# Tuning a helical minibinder against a DUF4404 protein

The starting design is a 65-residue minibinder whose two helices, joined by a loop, lie against a largely helical DUF4404 domain-containing protein from Alphaproteobacteria. All structures and binding outcomes here are computed, not measured.

Target sequence: MKQALDLLLSTLKKLEKTSKTDDITKLEEEISLIIKDLTSSLAENKYSKDDDLKSRIGELGEVIKNLNKNHEKQSKVLEEFMKYIKDRKIN

Starting binder: SELARLLAEAKITLGKIHARVVAEEAVEEGLSDEIVESAEREIRAALRRGRLNGREVIETVERHN

Computed backbone of the complex, before any changes:
């Protein structure tokens, strides 16, 4: 479990610097495999609770928080694009 | 559990970021009908996939006791 969390952390950090759709798709596939493994481990409740695990979960929370923060700063482009598509279809 | 919630959130966030990158590329490449139509489909798919995959994480953990 800890090794999969470390891999997830490093892969999510790469996501912050990725600006191309092809690269996002590749990272998405990698992240999906890691999360599937972690989800199975959680569902089977087979892991050792210790301070190292708690620290990694905390770090994961911070990485996800930063990803969301950066997305919100840059989400204006996506929002305007979707509005453009909607207005275009209306007339 | 906290970890299950964070894994679900990671899936949702990934879909949002994927959608944003597609929108940014579409704007950069120009807004021809072909580019806009393709980008819209990919954006919708990425956002939907993020929500569905995030939900699946929570359901998988809850279903296995």
């Amino acid at each position: 479990m800890k090794q999969a969390l470390d891999l997830l952390l490093s892969t999510l950090k790469k996501l912050e610097k990725t600006s191309k759709t092809d690269d996002i798709t590749k990272l998405e596939e990698e992240i999906s495999l890691i999360i599937k493994d972690l989800t199975s481990s959680l569902a089977e409740n087979k892991y050792s609770k210790d301070d190292d695990l708690k620290s990694r979960i905390g770090e994961l929370g911070e990485v996800i928080k930063n990803l969301n923060k950066n997305h919100e700063k840059q989400s204006k482009v996506l929002e305007e694009f979707m509005k453009y598509i909607k207005d275009r279809k209306i007339n | 559990s906290e970890l299950a919630r964070l894994l679900a959130e990671a899936k949702i966030t990934l879909g949002k970021i994927h959608a944003r990158v597609v929108a940014e590329e579409a704007v950069e490449e120009g807004l021809s009908d072909e580019i806009v139509e393709s980008a819209e489909r990919e954006i919708r798919a990425a956002l939907r996939r993020g929500r569905l995959n995030g939900r699946e994480v929570i359901e998988t953990v809850e279903r296995h006791n």

The binder's first helix sets Leu3, Leu6, Leu7, Ala10, Leu14 and Ile17 against mostly nonpolar target side chains, then passes the target loop around Ser19. Further along, binder Ala23, Ala26, Leu31, Val36, Ala39 and Ile43 surround target Phe81. The second helix also supplies salt bridges.

Each mutant is made from the incumbent, the best design so far, and compared with it. Residues belong to the binder unless marked as the target's.

## 1. His18 to Lys, Asn53 to Arg

Relative to the incumbent, these mutations are predicted to make an equivalent binder. In the first helix, Lys18 keeps the contact with target Ile24, trades histidine's hydrogen bond to target Glu28 for a salt bridge, and hydrogen-bonds to target Thr25. The cost of stripping water from these groups may cancel the gain. Position 53 has no lasting contact either way, and the starting design stays.

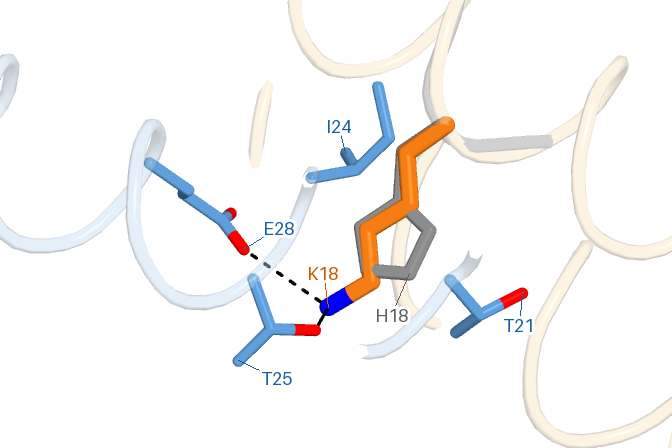
His18 to Lys beside target Ile24, Thr25 and Glu28, with the old side chain gray, the new one orange and target residues blue. The close-ups each come from a single predicted structure, whose polar contacts are dashed; the description keeps to bonds found in a majority of the models.

## 2. Val21 to Ser, Leu31 to Tyr

With this pair in place, the modelled binder plausibly binds about the same, so neither mutation is kept. Serine gives up valine's packing against target Ser19, Lys20 and Ile24 but hydrogen-bonds to target Thr21, perhaps an even trade. In the loop, Tyr31 meets target Phe81 and Tyr84, as leucine does.

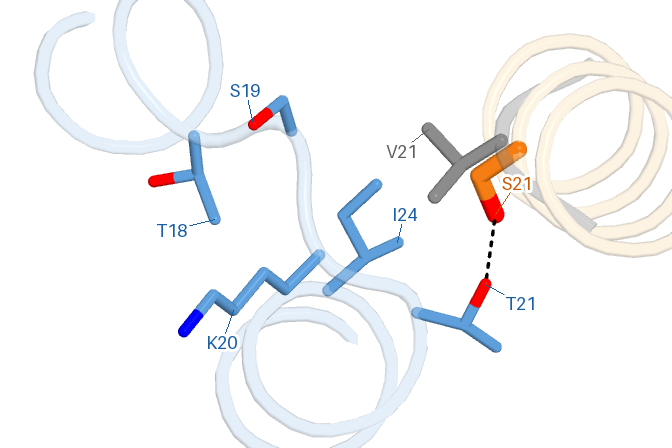
Val21 to Ser near target Ser19, Lys20, Thr21 and Ile24.

## 3. Thr13 to Val, Glu42 to Lys

With these mutations, the binder is expected to bind much as before. Valine, similar in shape to threonine, still rests on target Leu67 and Asn68 but cannot hydrogen-bond to the latter, suggesting that this bond is dispensable. Position 42 loses only a glancing contact with target Thr21. The incumbent stays.

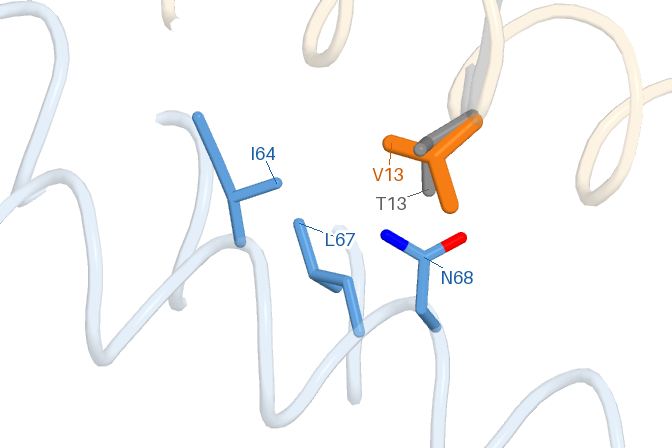
Thr13 to Val beside target Ile64, Leu67 and Asn68.

## 4. Ala10 to Leu, Ser32 to Gln

Per the model, binding after these mutations moves sharply downward, and both are dropped. Ala10 meets target Ile64, whereas leucine also reaches target Leu8, Leu12 and Ile35. The binder shifts, losing hydrogen bonds from Glu9 and Lys11, while loop position 32 gives up its faint contact with target Arg88. Either crowding at the interface or an altered loop could be responsible.

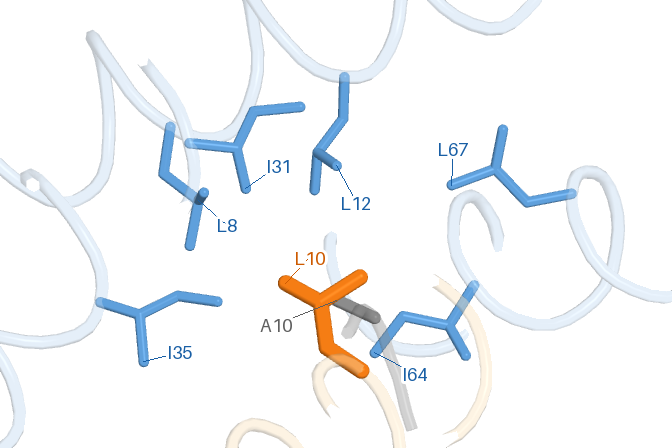
Ala10 to Leu among target Leu8, Leu12, Ile35 and Ile64.

## 5. Val22 to Tyr, Arg44 to Glu

If the binder takes these mutations, its complex is predicted to form less readily, so the incumbent stays. Glu44 removes a positive charge near target Lys89, which looks helpful, but neither new residue finds a steady partner. Val22 only grazes target Thr21, yet in the mutant Leu14, Ile17 and His18 all lose packing, suggesting a disturbed first helix.

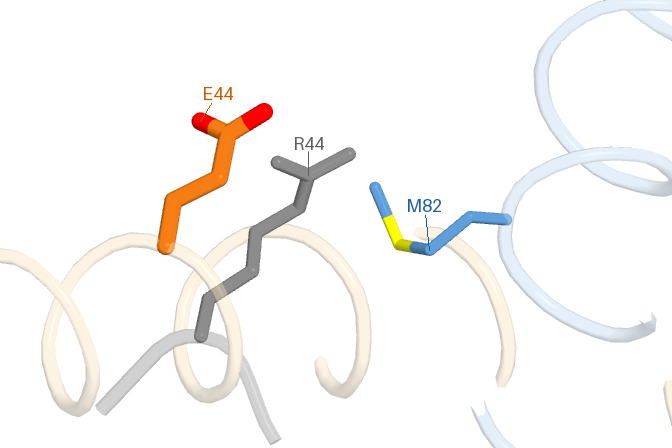
Arg44 to Glu near target Met82.

## 6. Arg49 to Asn, Val57 to Leu

Predicted engagement of the target by this mutant wanes greatly, and it is set aside. The second helix loses Arg49's salt bridge to target Glu28, and the binder repositions. Asn49 makes a backbone hydrogen bond with target Ser19, while position 57 moves from the edge of target Ile35 and Thr39 to target Phe81. The salt bridge may help hold the original alignment.

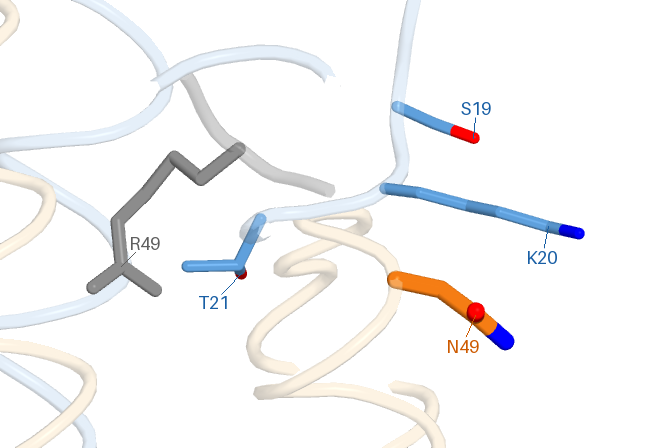
Arg49 to Asn, binders superimposed, near target Ser19, Lys20 and Thr21.

## 7. Ser32 to Val, Ala39 to Ile

Relative to the incumbent, this pair makes a far poorer predicted binder and is rejected. Ala39, in the second helix, sits against target Phe81; in the shifted mutant, neither Ile39 nor Val32 keeps hold of the target. Isoleucine may be too bulky here, although the loop mutation could equally be the cause.

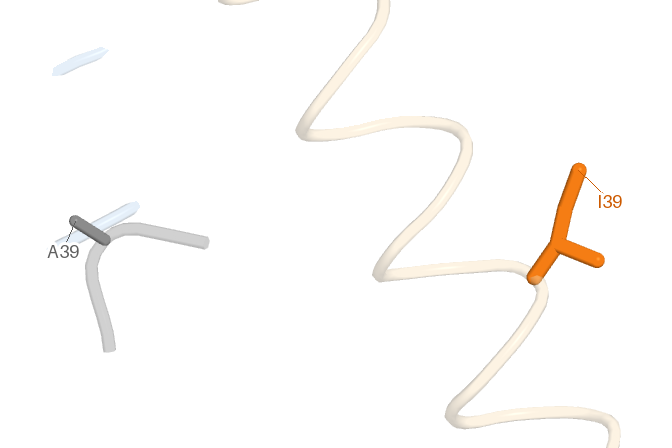
Ala39 to Ile, binders superimposed, with no target residue close enough to draw.

## 8. Ser32 to Leu, Asp33 to Asn

With these mutations in place, the modelled binder plausibly binds far worse, leaving the incumbent unchanged. Neutral Asn33 cannot keep aspartate's salt bridge to target Arg88, Leu32 finds no partner, and the binder moves again. Every Ser32 replacement has accompanied such a shift. Serine often caps the start of a helix and may do so here, but no mutant tests it alone.

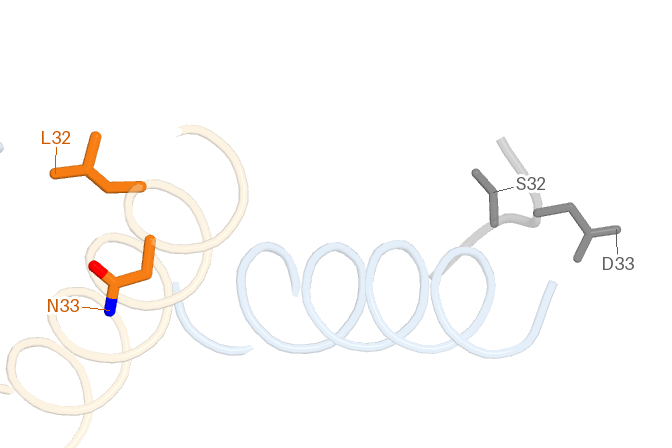
Asp33 to Asn and Ser32 to Leu, binders superimposed, with no target residue within drawing range.

## 9. Glu24 to Leu, Glu25 to Arg

With this pair, the binder may well bind far less avidly, according to the prediction. Late in the first helix, Glu24 leans on target Val77 and Glu25 hydrogen-bonds to target Thr21. Leu24 instead meets target Thr21 and Leu78, while Arg25 gains a salt bridge to target Asp22 and a hydrogen bond to target Thr25. These attractive contacts come in a displaced complex that loses packing at Leu7 and Glu9, which may outweigh them. Neither mutation is kept.

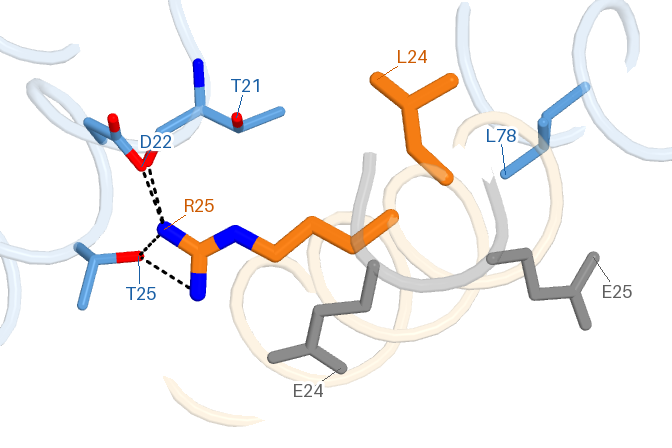
Glu25 to Arg and Glu24 to Leu, binders superimposed, near target Thr21, Asp22, Thr25 and Leu78.

## 10. Ala26 to Phe, Arg44 to Trp

Computed binding after these mutations moves downward, so the incumbent holds. Phe26 touches target Phe81, as alanine does, and Trp44 exchanges a like-charge encounter with target Lys89 for packing against target Met82. The contacts do not explain the decline.

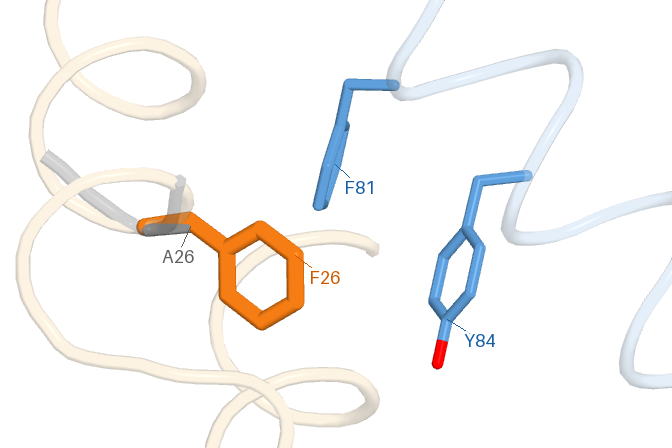
Ala26 to Phe beside target Phe81 and Tyr84.

## 11. Ala10 to Leu, Ala23 to Trp

If both alanines are enlarged in this way, the complex is expected to form less readily. Leu10 again reaches target Leu8, Leu12 and Ile35. Trp23 stays on target Phe81 but swaps target Leu78 for target Val77 and Tyr84. Leu14 and Val21 lose contacts in between, as though the larger side chains prop the first helix away. Both alanines remain.

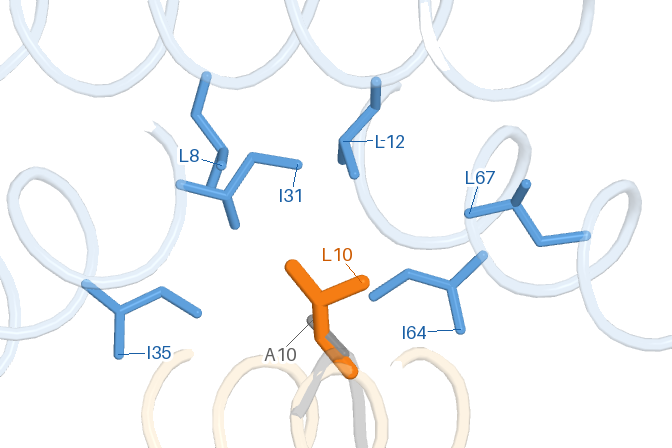
Ala10 to Leu with target Leu8, Leu12, Ile35 and Ile64.

## 12. Ala23 to Arg, Glu40 to Leu

Modelled engagement of the target by this mutant falls steeply, and it is discarded. As the binder shifts, Arg23 lies against target Leu78 and Met82, giving up target Phe81. Leu40 loses glutamate's packing against target Ile85 and its salt bridge to target Lys89. Putting a charge in a nonpolar patch and breaking a charge pair could both contribute.

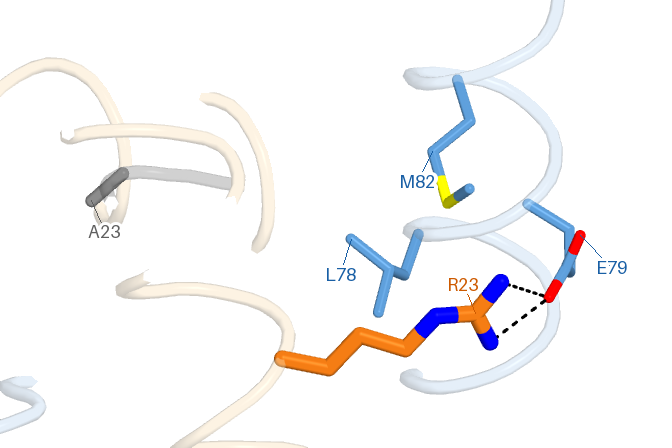
Ala23 to Arg, binders superimposed, near target Leu78, Glu79 and Met82.

## 13. Val21 to Ile, Leu47 to Tyr

Relative to the incumbent, these mutations make a better predicted binder, and both are carried forward. Ile21 retains valine's contacts and extends to Thr18 in the target loop, while Tyr47, in the second helix, now brushes target Leu78. Lys16 replaces Glu9 in hydrogen-bonding to target Asn68, and Val27 gains contact with target Val77. A fuller fit against the loop is a reasonable explanation, though neither mutation is isolated.

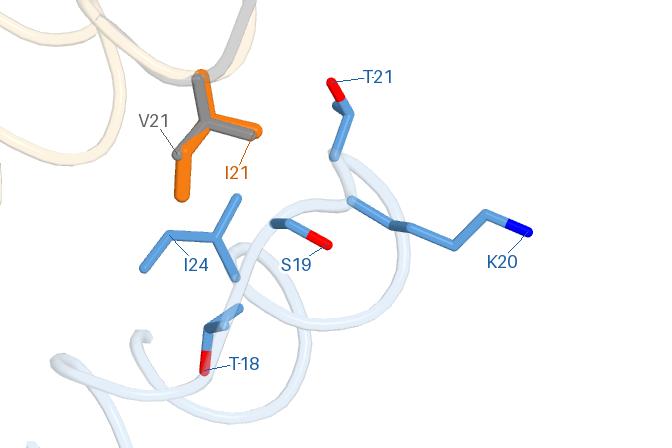
Val21 to Ile beside target Thr18, Ser19, Lys20 and Ile24.

## 14. Arg20 to Met, Ala23 to Gln

With this pair in place, the binder is predicted to bind far worse than the new incumbent, which stays. Arg20 lies along target His71 and hydrogen-bonds to target Gln74, while Ala23 fits against target Leu78 and Phe81. The mutant cannot be placed reliably, so its contacts are unknown. Losing arginine's polar tip or crowding the alanine site could each matter.

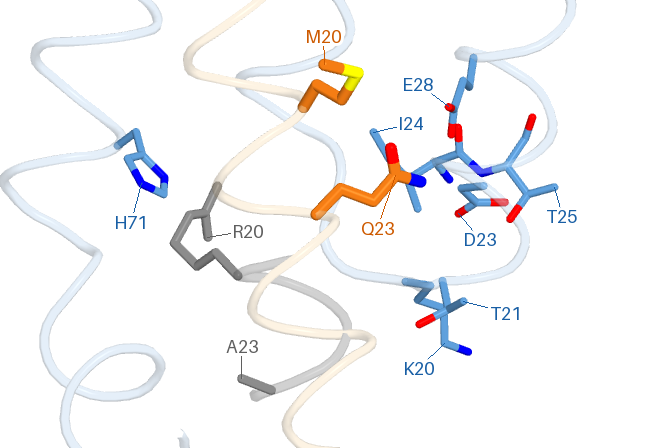
Arg20 to Met and Ala23 to Gln, overlaid on the incumbent's pose, with target residues including Lys20, Ile24, Glu28 and His71.

## 15. Glu9 to Arg, Arg20 to His

With these mutations, the binder is expected to bind far less avidly, and neither is retained. Arg9 rests on target Ile64, which glutamate now only skims. His20 contacts target His71, Gln74 and Leu78 but lacks arginine's hydrogen bond to target Gln74, and the recently gained contacts of Lys16 and Val27 disappear. Together with the previous mutant, this suggests that position 20 benefits from a long hydrogen-bond donor.

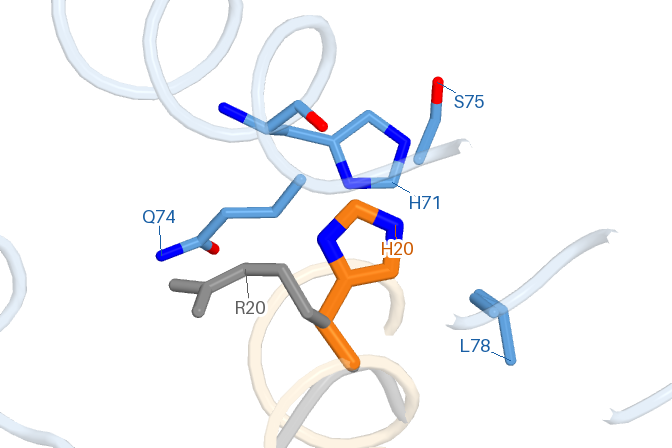
Arg20 to His near target His71, Gln74 and Leu78.

## 16. Glu9 to Leu, Lys11 to Asn

Per the model, binding after these first-helix mutations moves upward, and the mutant becomes the incumbent. Leu9 turns a marginal contact with target Ile64 into nonpolar packing. Asn11 loses lysine's hydrogen bond to target Ser32 and scarcely reaches target Ile35. Leucine probably suits its greasy neighbour better than a charged residue does, but the credit cannot be divided between the mutations.

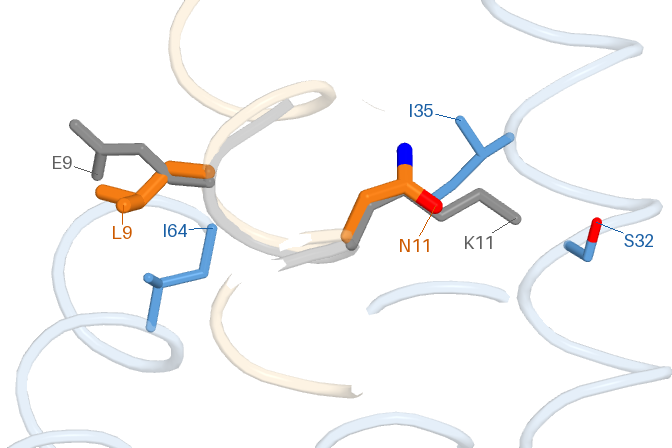
Lys11 to Asn and Glu9 to Leu with target Ser32, Ile35 and Ile64.

## 17. Val22 to Leu, Asp33 to Phe

If the binder takes this pair, its complex is predicted to form less readily, so the incumbent stands. Phe33 merely grazes target Arg88, aspartate's salt-bridge partner, and Leu22 loses valine's light touch on target Thr21. Despite some gains elsewhere, Leu14, Ile17 and His18 lose the same packing as in the Tyr22 mutant, hinting that extra bulk at position 22 unsettles the first helix.

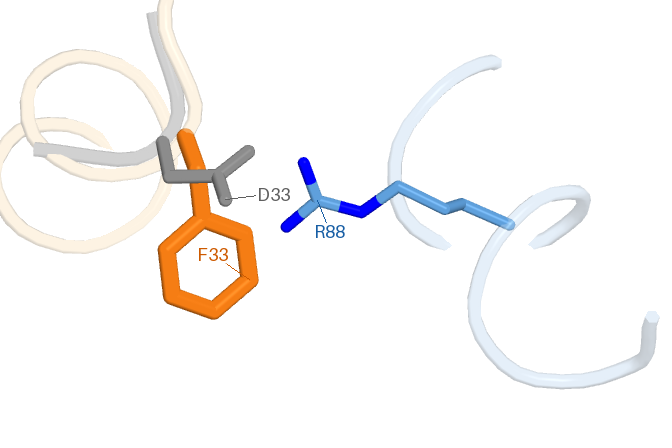
Asp33 to Phe, binders superimposed, beside target Arg88.

## The resulting design and what the target wants

The best design is mutant 16, which carries Glu9 to Leu, Lys11 to Asn, Val21 to Ile and Leu47 to Tyr. It is predicted to bind far better than the start, with a confidently modelled interface.

Final binder: SELARLLALANITLGKIHARIVAEEAVEEGLSDEIVESAEREIRAAYRRGRLNGREVIETVERHN

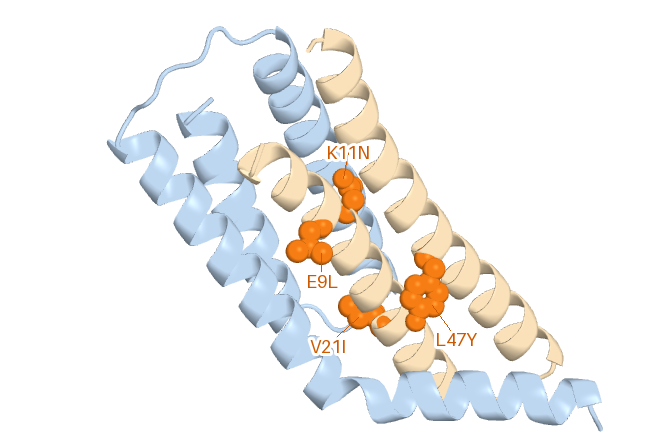
The final complex, with the target pale blue, the binder pale orange and side chains that differ from the start as orange spheres.

The predictions favor a nonpolar stripe along the first helix, formed by Leu3, Leu6, Leu7, Leu14 and Ile17, and a snug cluster around target Phe81 that includes Leu31, Val36 and Ile43. Gains accompany medium-sized aliphatic side chains at existing contacts: leucine at position 9 against target Ile64, and isoleucine at 21 against the target loop.

They also favor keeping the surrounding polar anchors: Arg20 for target Gln74, Glu25 for target Thr21, Asp33 for target Arg88, Glu40 for target Lys89 and Arg49 for target Glu28. Positions 11, 13, 18 and 31 appear more tolerant.

The predictions argue against enlarging Val22 or the alanines at 10, 23, 26 and 39, and against replacing Ser32. Because the mutations come in pairs, these single-position preferences remain inferences. Overall, the favored binder adds modest packing while staying in place, and avoids new contacts that cost it the existing fit.